# Refining a minibinder against a Nostoc pentapeptide repeat protein

The target is a pentapeptide repeat-containing protein from the cyanobacterium Nostoc sp. The binding site lies near the C-terminal end of the chain shown, where an exposed strand runs between loops.

Target sequence: MKVKRQRITVEELLSRYAAGERDFTCIAIYESRKGLLRGVDLSGINLEDSSLSVDFSGAILREANFRYTVWGKCSWEKADFSSSDFTGINNGVECVFVRCNFSNTNWE

Starting binder, 66 residues: EVIIEEMKITRNHIIAHIEVDGKSATIEADISEKLLSKIIKKIVESIEEPDFSALKKDKTITVTEN

Predicted structure:
């Protein structure tokens, strides 16, 4: 049985993260605007089981939980994913990563 | 620090352009779903501890050095 994801906006994500929230499991973000997250620090965010169609280029996502996430087509530049967990990624089709930091990442 | 210059993933193929000790390399592999994470793990490890010999021993992986 598939888990139903709650759709949120980038603005909602940023507001809740700034308020100290880190649990964003099982959400969906659909954002066509690019570059919105450049320099934004979302480290420690828990996105487990989320559906992500958003440009993470330039974002700081250290120690983030990307377990069992579903990605749309992605082309992400200079995102910092160091120490993040990508367990259960079974679909990276048509994804391009340019100069992203993958230090200490888990891929199962 | 592990930074991959470019990594492209398709259904059956991965290609990564990396730089280690000032030298460029291209790593290519045909993949199945069960090999994708294994290949990415090996690429990351080869940059963390700069050593292409583990990659070169894997017959499913092609390493092209510049």
């Amino acid at each position: 049985m598939k888990v139903k994801r709650q759709r949120i906006t980038v603005e909602e994500l940023l507001s809740r993260y700034a308020a100290g929230e880190r649990d964003f499991t099982c959400i969906a973000i659909y954002e066509s605007r690019k570059g919105l997250l450049r320099g934004v620090d979302l480290s420690g965010i828990n996105l487990e089981d989320s559906s992500l169609s958003v440009d993470f280029s330039g974002a700081i996502l250290r120690e983030a939980n990307f377990r069992y996430t579903v990605w749309g087509k992605c082309s992400w530049e200079k995102a910092d994913f160091s120490s993040s967990d990508f367990t259960g990624i079974n679909n990276g089709v048509e994804c391009v990563f340019v100069r992203c930091n993958f230090s200490n990442t888990n891929w199962e | 620090e592990v930074i991959i210059e470019e990594m492209k993933i398709t259904r059956n193929h991965i290609i990564a352009h990396i730089e280690v000790d000032g030298k460029s390399a291209t790593i290519e592999a045909d993949i199945s779903e069960k090999l994708l994470s294994k290949i990415i793990k090996k690429i990351v490890e080869s940059i963390e501890e700069p050593d292409f010999s583990a990659l070169k021993k894997d017959k499913t992986i092609t390493v092209t050095e510049n």

All structures here are computer models, so every effect on binding is a prediction and none is a measurement.

The binder's first strand pairs with the target's strand through backbone hydrogen bonds. Binder Ile4 and Met7 lie against target Phe102, with Met7 also reaching Phe97, while Ser37 and Ile40 on the binder's helix meet target Trp107. Each variant is built on the best design so far and compared with it. Swaps are always in the binder, and residues named with numbers above 66 belong to the target.

## The paired strand and the helix

M7Q + K8H + E48W is predicted to weaken binding greatly. Previously, Met7 covered Phe97 and Phe102, Lys8 rested on Val96, and Glu48 hydrogen-bonded to the backbone of Asn104. The variant cannot be placed reliably, so its contacts are unknown. Polar glutamine may be a poor partner for the aromatic rings, but any of the swaps could be responsible.

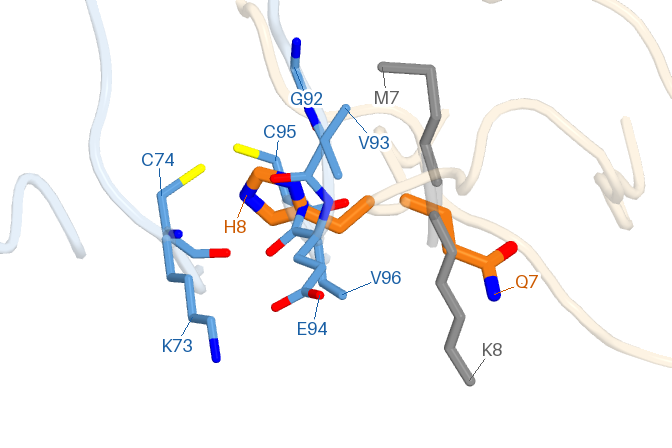
M7Q and K8H, laid onto the earlier design's pose near target Glu94, Cys95 and Val96, with old side chains gray, new ones orange and target residues blue. Each close-up shows one of several predicted models, with close polar atoms joined by dashes; a bond that most other predictions lack is treated as absent in the text.

E33N + E49K outperforms the starting design in silico, and both swaps are kept. Glu33 had no stable contact, whereas Asn33 grazes Asn90 and Asn91. Position 49 stays clear of the target. Shedding negative charge might help near the target's acidic residues, though the contacts explain little.

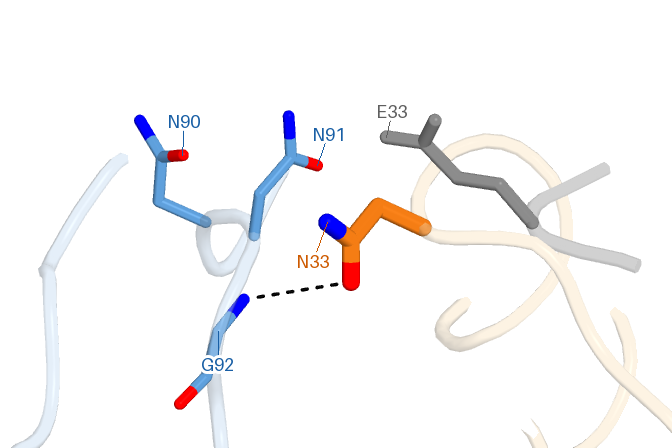
E33N beside target Asn90, Asn91 and Gly92.

V2A + E5A + I40H is far inferior by the score and yields no dependable pose. Val2 sat against Phe102 and Ser103, Glu5 formed a salt bridge with Arg99, and Ile40 leaned on Trp107. Alanine offers less surface and no charge, and histidine is more polar than isoleucine, so several supports may be lost at once.

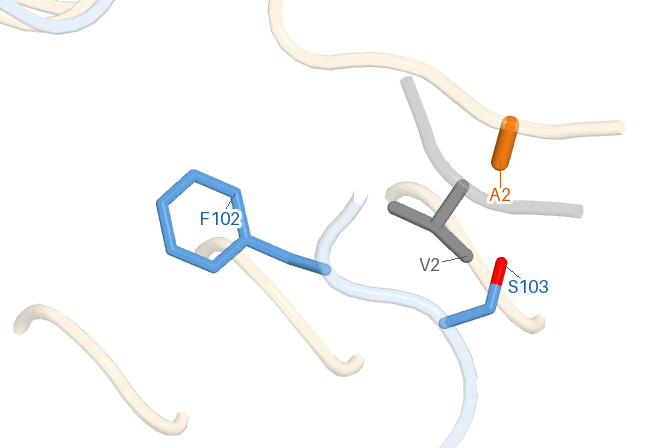
V2A beside target Phe102 and Ser103.

I4Q + M7I + E48H underperforms badly in silico. Gln4 loses Ile4's contact with Phe102 and its backbone bonds to Arg99 and Cys100. Ile7 holds Phe97 but not Phe102, and Val2 lets go as well. His48 now reaches Phe102, and Glu5 and Glu6 gain contacts, apparently without compensating. The strand's nonpolar grip around Phe102 seems important.

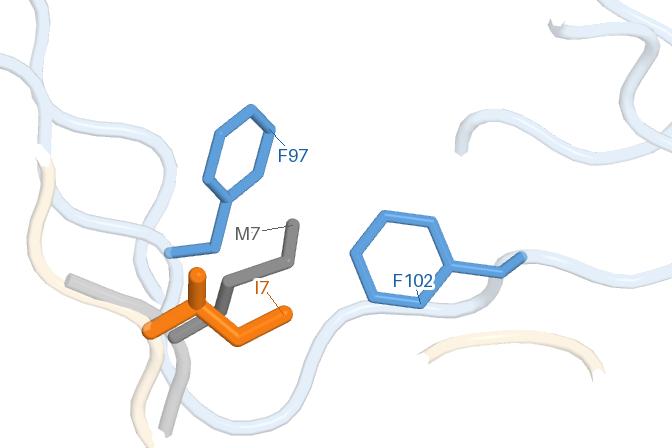
M7I beside target Phe97 and Phe102.

E6H + S37P is predicted to strengthen binding and becomes the best design so far. Glu6 only skimmed the target's strand, while His6 settles against Val96. Pro37 keeps serine's contact with Trp107, although Lys41 loses its contact with Glu108. Proline is often comfortable near the start of a helix, and its nonpolar ring could suit tryptophan, but this variant cannot separate the swaps.

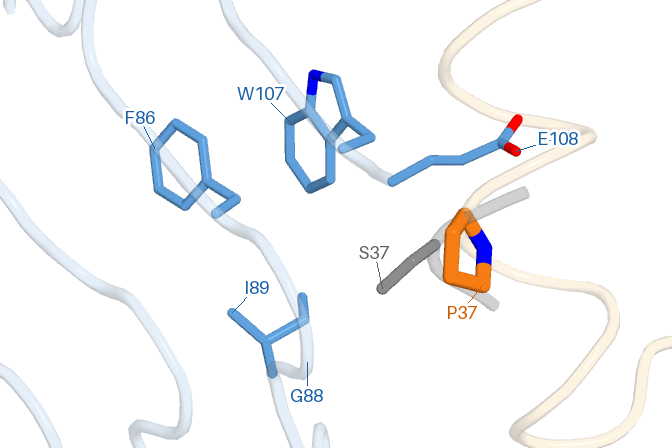
S37P near target Ile89, Trp107 and Glu108.

## The strand facing Val96 through Phe102

With E5D + M7S, predicted binding weakens sharply, and no trustworthy pose emerges. Glu5 lay along Arg99, and Met7 spanned Phe97 and Phe102. Aspartate keeps the charge but is shorter and less suited to strands, while serine is too small to cover both rings. Either change could unsettle the pairing.

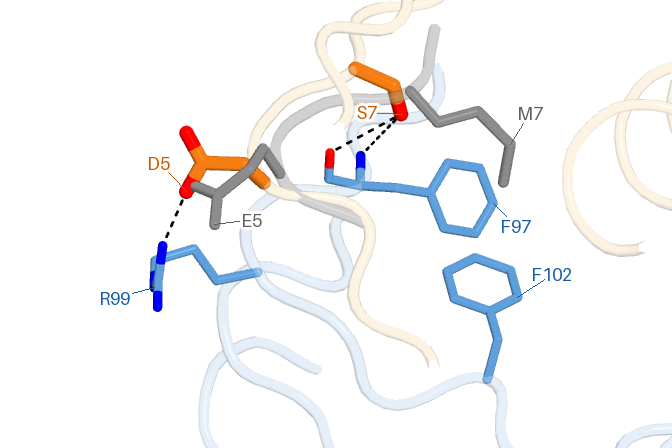
M7S and E5D near target Phe97, Arg99 and Phe102.

By the score, V2N + E5M is also far inferior. Asn2 gives up Val2's contacts with Phe102 and Ser103, and Met5 lies against Phe97 instead of Arg99. Ile3 loses Arg99 and Asn101, and Ile4 loses its backbone bond to Arg99. Pro37 gains contact with Glu108, but the beginning of the strand appears to come loose.

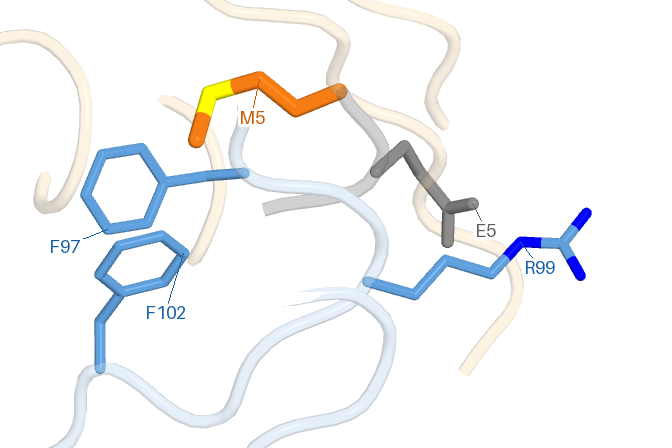
E5M near target Phe97, Arg99 and Phe102.

H6E + D21N performs about the same in silico and is not adopted. The restored Glu6 rests on Val96 just as histidine does, and position 21 is out of contact either way. Histidine therefore looks dispensable, which suggests that S37P supplied the earlier gain.

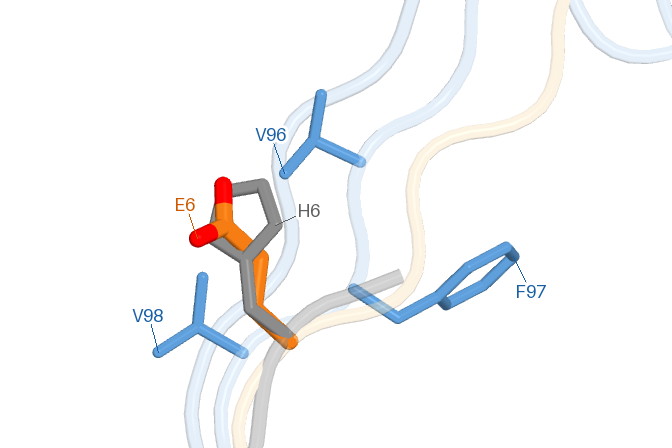
H6E beside target Val96, Phe97 and Val98.

## The loops and the ends of the strand

R11P + D21G + S32N is superior by the score, and all three swaps carry forward. Arg11 merely brushed Gly92 and Val93, whereas Pro11 fits against them. Positions 21 and 32 have no lasting contact before or after. Elsewhere, Thr10 meets Glu94, and Lys38 forms a salt bridge with Glu108. Proline and glycine may favor useful loop shapes, though no single swap can be credited.

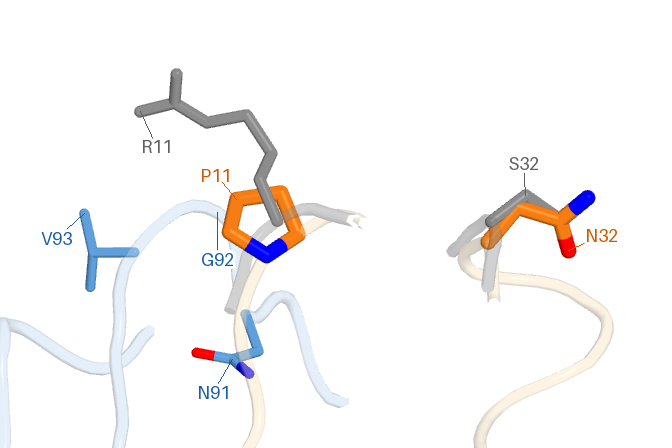
R11P and S32N, with target Asn91, Gly92 and Val93.

I4F + K41R is predicted to weaken binding substantially. The contacts do not show why: Phe4 retains isoleucine's backbone bonds and its contact with Phe102, and Arg41 turns a glancing contact with Glu108 into a salt bridge. The bulkier ring might fit poorly, but that is conjecture. An added salt bridge does not guarantee a better design.

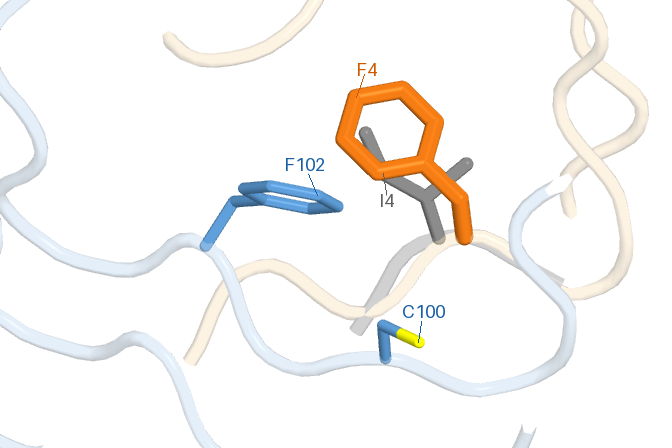
I4F beside target Cys100 and Phe102.

I14L + I31T leaves the score essentially level, so the best design so far stands. Neither position engages the target before or after, and Ile9 picks up contact with Cys95 without evident benefit.

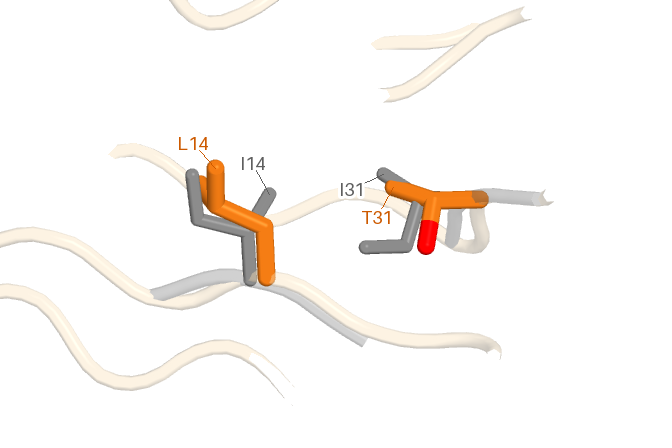
I31T and I14L, with no target residue close enough to be drawn.

For T10V + N66Q, predicted binding is about unchanged, and neither swap is kept. Valine resembles threonine in shape and lies against Glu94 as threonine did, suggesting that the hydroxyl matters little. Position 66 remains away from the interface.

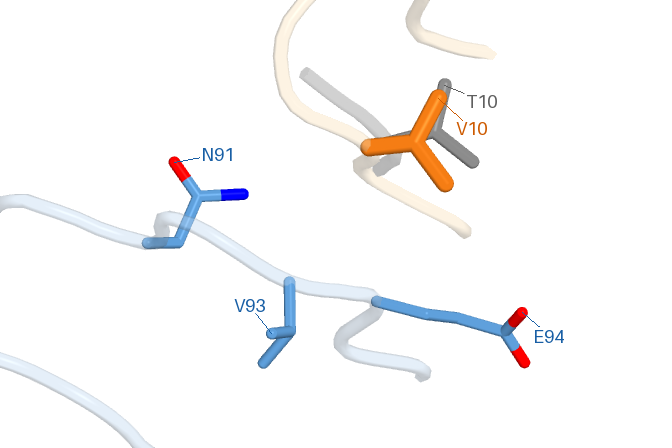
T10V near target Asn91, Val93 and Glu94.

T10V + N12G + V20K underperforms in silico. Val10 again meets Glu94, and positions 12 and 20 make no stable contact with either side chain, yet Ile9 loses Phe97. Since T10V was just tolerated, suspicion falls on the other swaps. Glycine could loosen the loop, or lysine could disturb the binder's second strand.

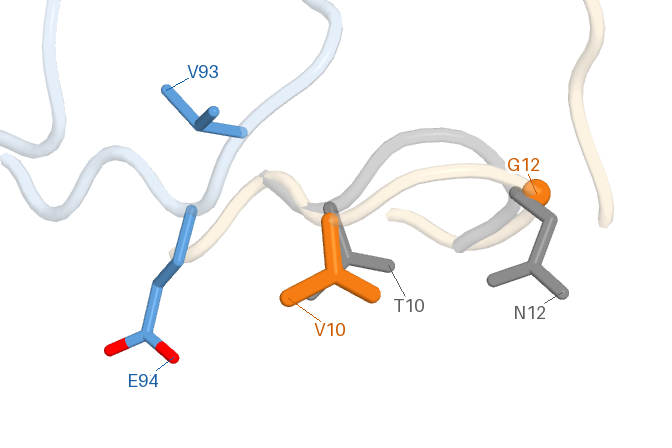
T10V and N12G, with target Val93 and Glu94.

I3T + E5D + E48P proves far inferior by the score. Ile3 stretched across Arg99, Cys100 and Asn101, but Thr3 reaches only Arg99. Asp5 keeps the backbone bond to Arg99 while losing Glu5's side-chain contact and salt bridge, so charge alone seems insufficient. Pro48 drops a faint contact with Asn104 and may distort the helix. His6 gains Val98, with no sign of offsetting these losses.

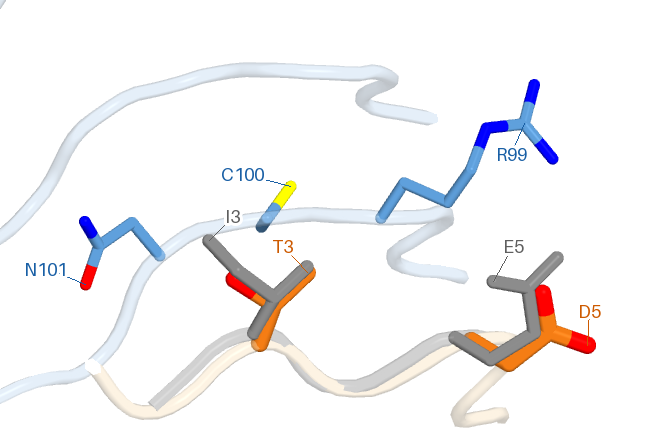
I3T and E5D beside target Arg99, Cys100 and Asn101.

I9L + P11K + E48D is predicted to weaken binding. Leu9 keeps the backbone bond to Cys95 and the contact with Phe97 but loses Asn91. Lys11 trades proline's fit against Gly92 and Val93 for a backbone bond to Val93. Asp48 no longer reaches Asn104, while Glu1 gains a hydrogen bond to Asn101. Leucine and aspartate may suit the strand and helix, respectively, less well than the residues they replace.

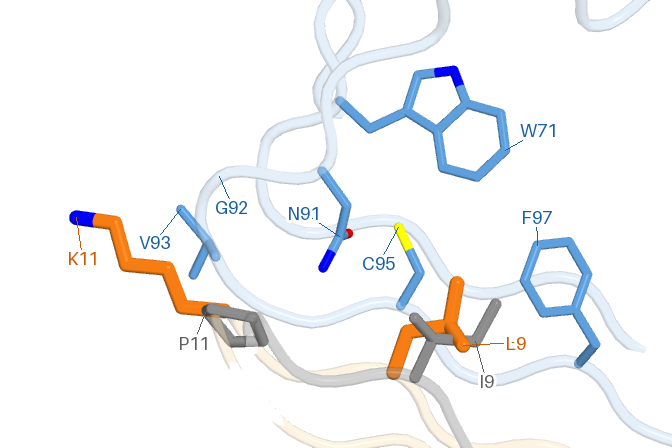
I9L and P11K near target Asn91, Val93, Cys95 and Phe97.

P11K + T62E is comparable by the score and is not retained. Lys11 only grazes Val93, and position 62 stays off the target. Proline's closer fit thus appears optional, pointing to I9L or E48D as the likelier cause of the preceding loss.

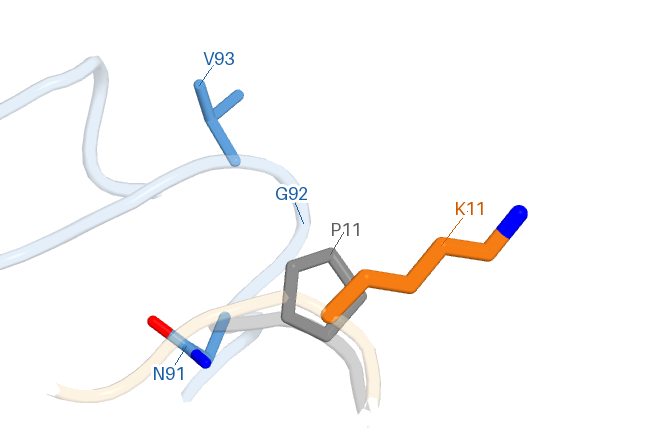
P11K near target Asn91, Gly92 and Val93.

## The whole interface

The best design overall carries E6H + R11P + D21G + S32N + E33N + S37P + E49K. It far outperforms the starting design in silico, and its interface is modeled with confidence.

Final binder: EVIIEHMKITPNHIIAHIEVGGKSATIEADINNKLLPKIIKKIVESIEKPDFSALKKDKTITVTEN

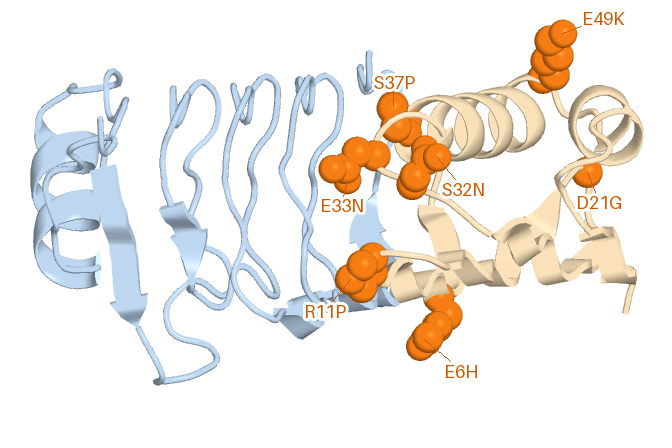
The final complex, with the target pale blue, the binder pale orange and side chains that differ from the start as orange spheres.

The predictions favor a binder strand that pairs with the target's backbone from Cys95 to Phe102. Nonpolar Val2, Ile4 and Met7 surround Phe102, Met7 and Ile9 cover Phe97, and Ile3 spans Arg99 to Asn101. On the helix, nonpolar Pro37 and Ile40 meet Trp107. Complementary charges complete the interface: Glu5 with Arg99, Lys8 with Glu94, and Lys38 with Glu108. Positions 6, 10 and 11 accept some variety.

Because the swaps came in groups, the cautions are inferences. The models disfavor smaller or more polar side chains at positions 2, 3, 4 and 7, and replacing the long, acidic Glu5. Even nonpolar replacements at 4, 7 and 9 appear only in poorer variants, as does every change to Glu48. The predictions favor preserving these residues and exploring the loops and the start of the helix.